Designing a minibinder for a Streptomyces phosphopantetheine-binding protein

Our target is a phosphopantetheine-binding protein from an unclassified Streptomyces, or possibly one domain of it.

Target sequence: MTNAIDRTTALEAIRVALADRPHLAHLGELSPEVGLGEAGMDSLDLIIVFSHFEEKWEIEFDNEEVDPLGFDSLADLADALAARVSGAGSTA

Starting binder: SIRREKQRLKDDEVYMAGLKERIEKTEDEKELKRLKRRFALMEKYYNKHKAMVKRMEAENGEEEEENN

In silico complex, binder last:
Amino acid sequence: MTNAIDRTTALEAIRVALADRPHLAHLGELSPEVGLGEAGMDSLDLIIVFSHFEEKWEIEFDNEEVDPLGFDSLADLADALAARVSGAGSTA
Amino acid sequence: SIRREKQRLKDDEVYMAGLKERIEKTEDEKELKRLKRRFALMEKYYNKHKAMVKRMEAENGEEEEENN
Repeated sequence: MTNAIDRTTALEAIRVALADRPHLAHLGELSPEVGLGEAGMDSLDLIIVFSHFEEKWEIEFDNEEVDPLGFDSLADLADALAARVSGAGSTA
Repeated sequence: SIRREKQRLKDDEVYMAGLKERIEKTEDEKELKRLKRRFALMEKYYNKHKAMVKRMEAENGEEEEENN
């Protein structure tokens, strides 16, 4: 854990990013194994999350495609984002 | 559930309007580039969602349109 954030930190950051989205007010009460669509997230919500991580950890995602179905669950999204933060290569 | 989808479109519009205001006030070129890219992606998916909701309304044949 010398240069990484963990799943728990990433999950909290996801919740913070979406705190002002009314349809996701219950997000913190859901199991992290719930699917993104099942939680009520759409592509705009996912873009908001990516943007929050870019700002908070000063990284850049070069995503041209944003699809909630590309992640199996909130935990899977959190792990993918944590890996990108931890893999802090400056090529993005 | 059409009514719920229309409410989500309204929430999306509010968020995007706020982001557009941030873009107009942002002077840092690196941050400005990032915000503009974010807005363009959001606009793309917002339009897709709006088109889908319009299709759902047409297929149901009964319309309770809410102008905002």

Every structure here is generated by a model, and every effect on binding is predicted from those structures rather than measured.

1. We begin with D12G/M16F/R37Q, and honestly, this mutant looks like a big step backward in predicted binding. In the starting design, our incumbent, Asp12 forms a salt bridge with target Arg21, while binder Arg37 pairs with target Asp62 and hydrogen-bonds to the backbone of target Phe61. The mutant cannot be placed reliably, perhaps because both charged side chains are gone.

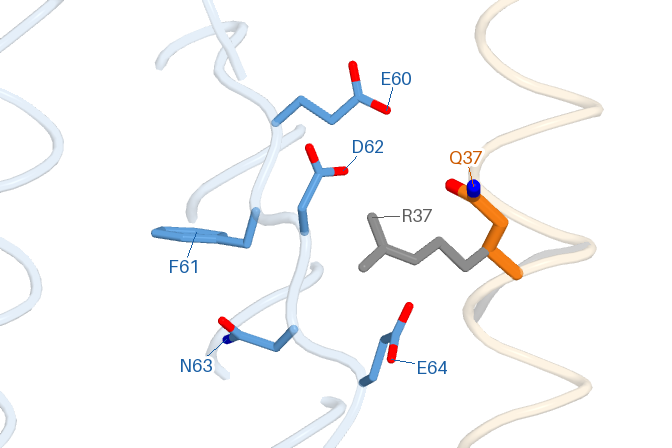
R37Q overlaid on the incumbent's pose near target Phe61 and Asp62, with the old side chain gray, the new one orange and target residues blue. Dashes in these pictures mark polar contacts in a single prediction; the discussion ignores those that don't recur across predictions.

2. The R34L/R38A/M42K variant is predicted to be a far weaker binder than the incumbent. Binder Arg34 normally rests against target Glu54, binder Arg38 hydrogen-bonds to target Ser51, and binder Met42 covers the target's Leu44, Ile47 and Ile48. A lysine charge on that hydrophobic patch is plausibly costly, though we have no trustworthy pose to inspect.

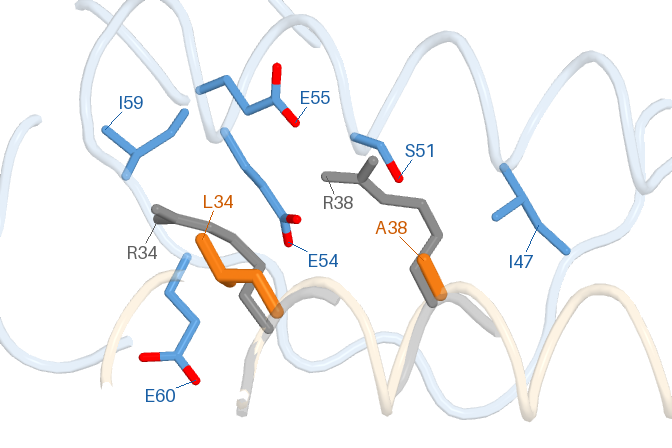
R34L/R38A overlaid on the incumbent's pose near target Ser51 and Glu54.

3. Our model estimates that R8E/R37Y/K44E sharply diminishes binding. Binder Glu8 still touches target His23, but loses arginine's hydrogen bond to the target's Gly40 backbone and sits near its Asp42, where repulsion is likely. Binder Tyr37 trades target Phe61 and Asp62 for Asn63, and binder Glu44 makes no lasting contact.

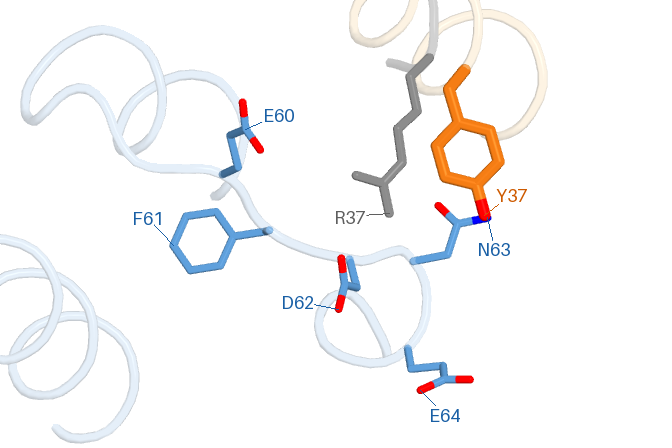
R37Y beside target Phe61, Asp62 and Asn63.

4. The D12M/R37V/R38D mutant looks like a major setback in the model, and finds no convincing pose. It removes the binder's partners for target Arg21 and Asp62, and turns the side chain facing target Ser51 from positive to negative. Any of these could contribute.

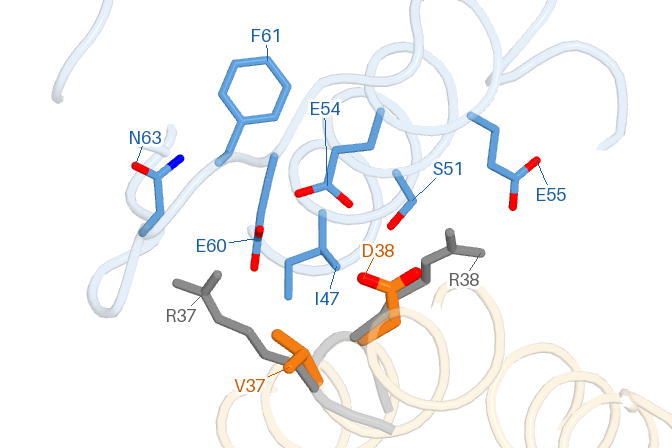
R37V/R38D overlaid on the incumbent's pose near target Ser51, Glu54 and Phe61.

5. The R8Q/D12W/Y15L variant is expected to bind far more weakly than the incumbent. All three edits lie on the binder's first helix, where Arg8 meets target His23, Asp12 meets target Arg21, and Tyr15 meets target Ile48. The new placement is uncertain, but tryptophan cannot replace a salt bridge, and leucine has less reach than tyrosine.

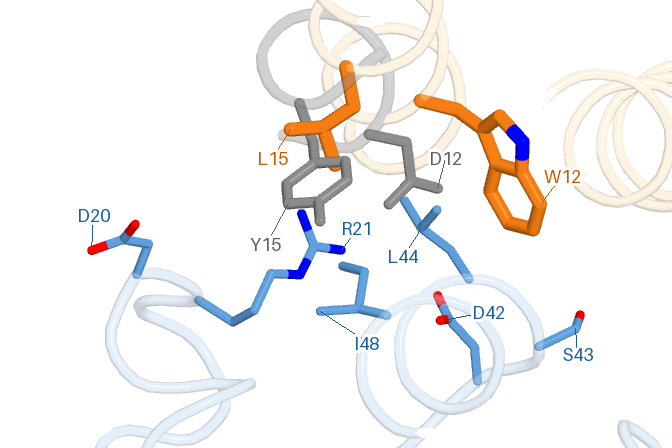
D12W/Y15L near target Arg21, Leu44 and Ile48.

6. Our model estimates that M16I/R22I/Y45L greatly reduces binding, and it offers no dependable pose. Binder Met16 has no regular partner, but Arg22 pairs with target Glu55, and binder Tyr45 lies against target Ser43, Ile47 and Val66. Losing the salt bridge is one possible cause.

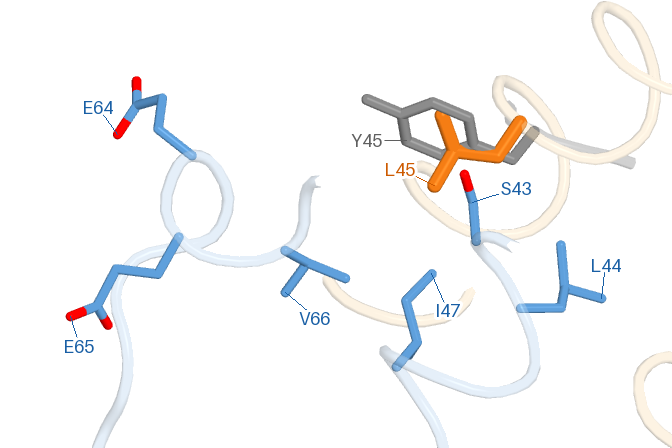
Y45L near target Ser43, Ile47 and Val66.

7. Honestly, the Y15H/R22A/R37F mutant looks like a long step backward in predicted affinity. Binder Phe37 nestles among target residues including Phe50, Phe61 and Val66, while binder position 15 moves from target Ile48 to Leu44. The pose shifts, and the salt bridges to target Arg21 and Glu55 disappear. The added packing apparently cannot make up for this.

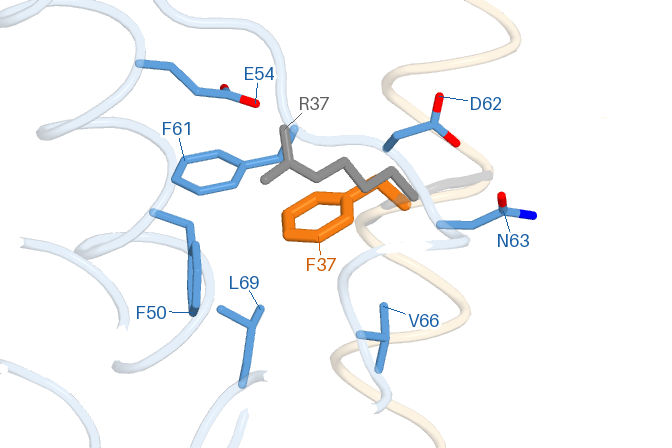
R37F near target Phe50, Phe61 and Val66, with the incumbent overlaid on the new pose.

8. The R8Q/A40S/M42A variant is a weaker predicted binder than the incumbent. Binder Gln8 preserves the contacts with target His23 and Gly40, and binder Ser40 has no consistent partner. Binder Ala42, however, reaches only target Leu44, giving up Ile47 and Ile48. That makes the lost methionine the likeliest cause, although it is not tested alone.

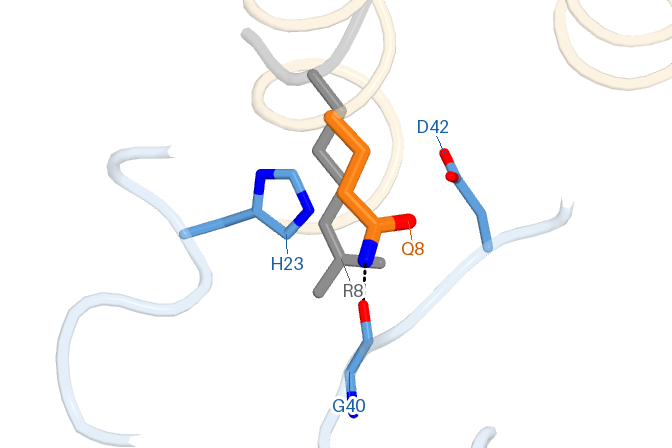
R8Q beside target His23, Gly40 and Asp42.

9. Our model estimates that Y15Q/M16G/L35W severely diminishes binding. The binder adopts a different pose, in which Gln15 hydrogen-bonds to target Asp42 and leans on target Leu44. Target Ile48 loses its tyrosine partner, and binder Trp35 only grazes it. Glycine at binder position 16 may also loosen the first helix.

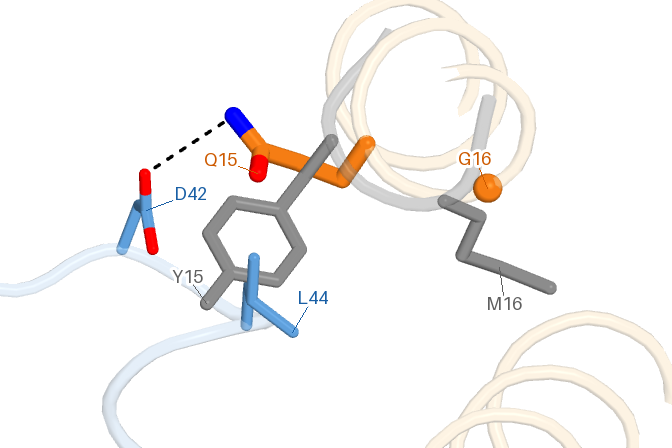
Y15Q/M16G near target Asp42 and Leu44, with the incumbent overlaid on the new pose.

10. The R34E/L41P/M42L mutant looks like a large loss in modelled binding. Binder Glu34 lets go of target Glu54, as like charges might, binder Pro41 scarcely reaches target Ile47, and binder Leu42 misses target Ile48. The binder's Arg22, Arg37 and Arg38 also lose polar contacts, perhaps because proline distorts the second helix.

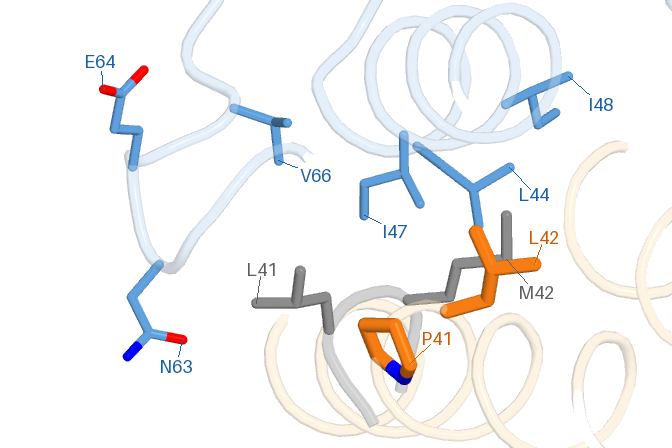
L41P/M42L beside target Leu44, Ile47 and Ile48.

11. The D11L/R37Y/R38Y variant is computed to be a weaker binder than the incumbent. Binder Asp11 ordinarily touches target Pro22 and makes a backbone hydrogen bond with target Arg21. In the mutant's altered pose, neither Leu11 nor Tyr37 holds a contact, while its Tyr38 leaves target Ser51 for Arg21, Leu44 and Ile48. The original polar residues may help set the orientation.

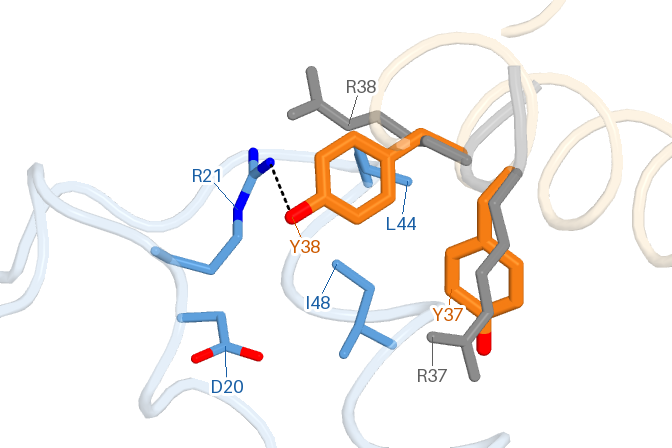
R37Y/R38Y with target Arg21, Leu44 and Ile48, and the incumbent overlaid on the new pose.

12. Our model estimates that R34H/L35F/L41Y diminishes binding. Binder His34 still meets target Glu54, binder Phe35 brushes target Glu55, and binder Tyr41 keeps target Ile47 while adding Asn63. Elsewhere, binder Arg8 slips off target His23. These contacts do not clearly explain the decline, though losing a positive charge beside two glutamates might.

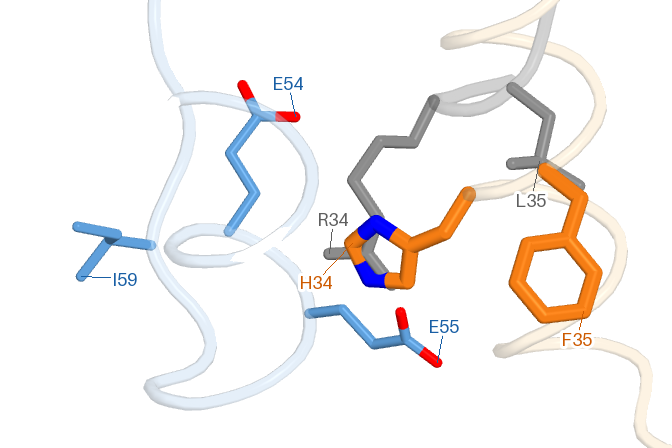
R34H/L35F beside target Glu54 and Glu55.

13. Frankly, the R8W/D11N/R38G mutant looks much worse in the prediction, with no credible docking arrangement. Two edits alter residues that hold the target loop from Arg21 to His23. The third removes the side chain bonded to target Ser51 and may weaken the binder's second helix. We cannot separate these effects.

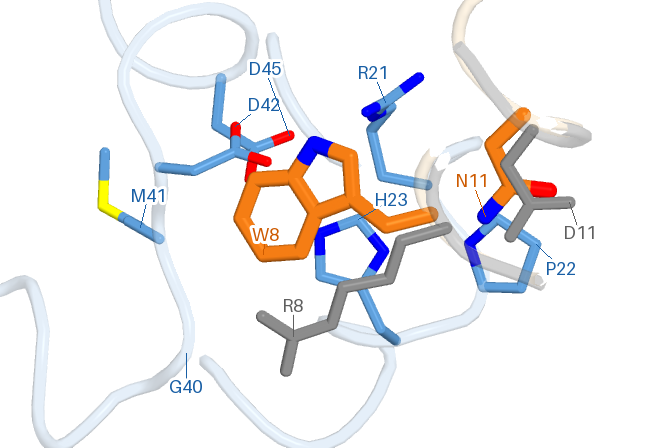
R8W/D11N overlaid on the incumbent's pose near target Arg21, Pro22 and His23.

14. The R22K/L41Q/K48I variant is predicted to be a stronger binder than the incumbent. Binder Lys22 preserves the salt bridge with target Glu55. Binder Gln41 still touches target Ile47, and now also meets target Asn63 and hydrogen-bonds to its backbone, so glutamine seems suited to the edge of the hydrophobic patch. Binder Arg38 exchanges its hydrogen bond to target Ser51 for a salt bridge with target Glu54 and contact with target Ile47. The binder's own Ile48 has no stable partner. No single edit can take the credit, and all three carry forward in the new incumbent.

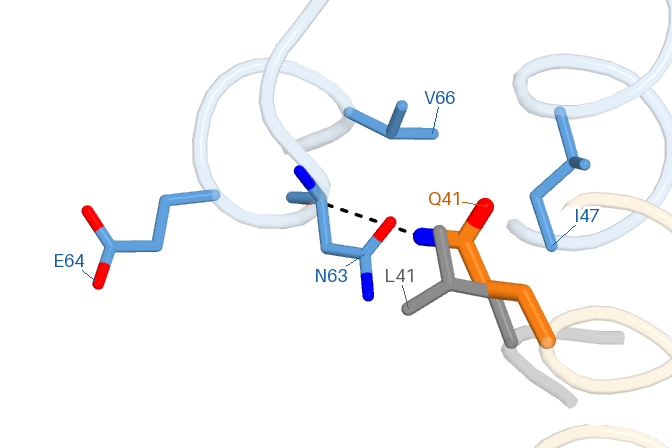
L41Q beside target Ile47 and Asn63.

15. Our model estimates that Y15H/K22F/Y45R greatly weakens binding relative to that new incumbent, and leaves the pose unresolved. The binder gives up its charged partner for target Glu55, along with the tyrosines lying against target Ile48, Ser43 and Ile47. Both charge pairing and packing may suffer.

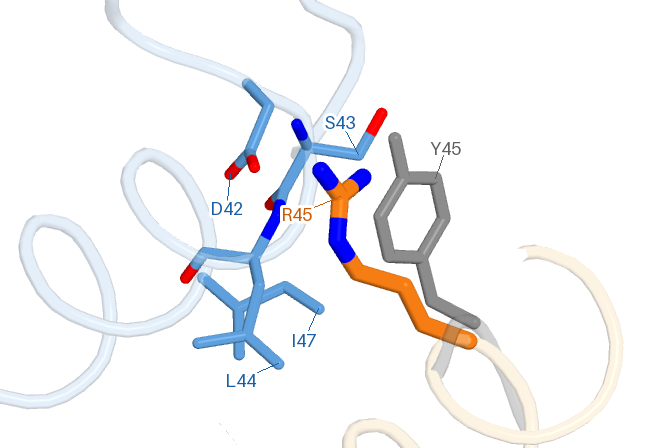
Y45R overlaid on the incumbent's pose near target Ser43 and Ile47.

16. Honestly, the Y45E/N60R/E63D mutant looks like an improvement in predicted binding. Binder Glu45 retains tyrosine's contacts with target Ser43 and Ile47, so the ring appears dispensable, while binder Arg60 and Asp63 make no persistent contact. Binder Arg34 trades its hydrogen bond to the backbone of target Glu54 for a salt bridge with that residue and hydrogen bonds to target Ser51. This may account for the gain, but the contacts do not reveal which edit brings it about. All three are kept.

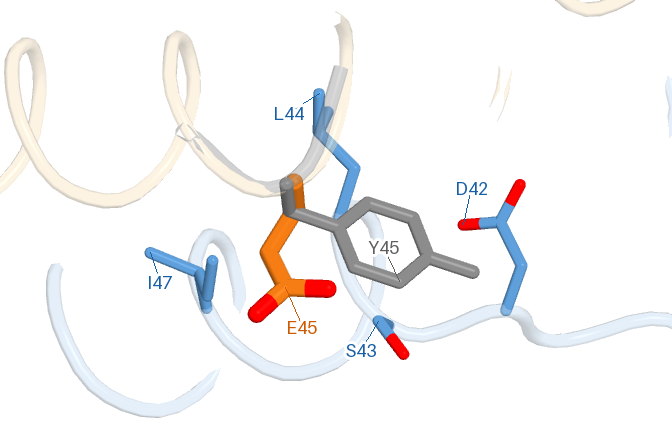
Y45E beside target Ser43 and Ile47.

The best design overall carries R22K/L41Q/Y45E/K48I/N60R/E63D. Its interface is confidently modelled, and it is predicted to bind far better than the start.

Final binder: SIRREKQRLKDDEVYMAGLKEKIEKTEDEKELKRLKRRFAQMEKEYNIHKAMVKRMEAERGEDEEENN

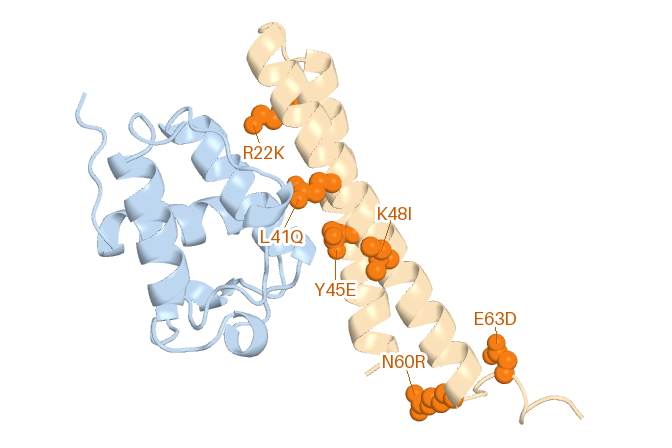
The final complex, with the target pale blue, the binder pale orange and side chains that differ from the start as orange spheres.

So what does this target want? Because the edits come in groups, preferences at single positions are inferences. The predictions favor substantial hydrophobic cover for target Leu44, Ile47 and Ile48, supplied by binder Met42 and Tyr15. At the edge of that patch, binder positions 41 and 45 accept polar side chains long enough to pack, here glutamine and glutamate.

Around this center, the predictions favor complementary charge and hydrogen bonding. Positive side chains at binder positions 22, 34 and 38 face target Glu54 and Glu55, and binder Arg37 reaches the backbone of target Phe61. Binder Asp11 and Asp12 engage the target's Arg21 loop, while binder position 8 offers a hydrogen-bond donor to target Gly40.

The predictions disfavor designs that replace those charged residues with hydrophobic ones, put acids at binder positions 8, 34 or 38, shrink or charge binder Met42, or introduce glycine or proline into the binder's helices.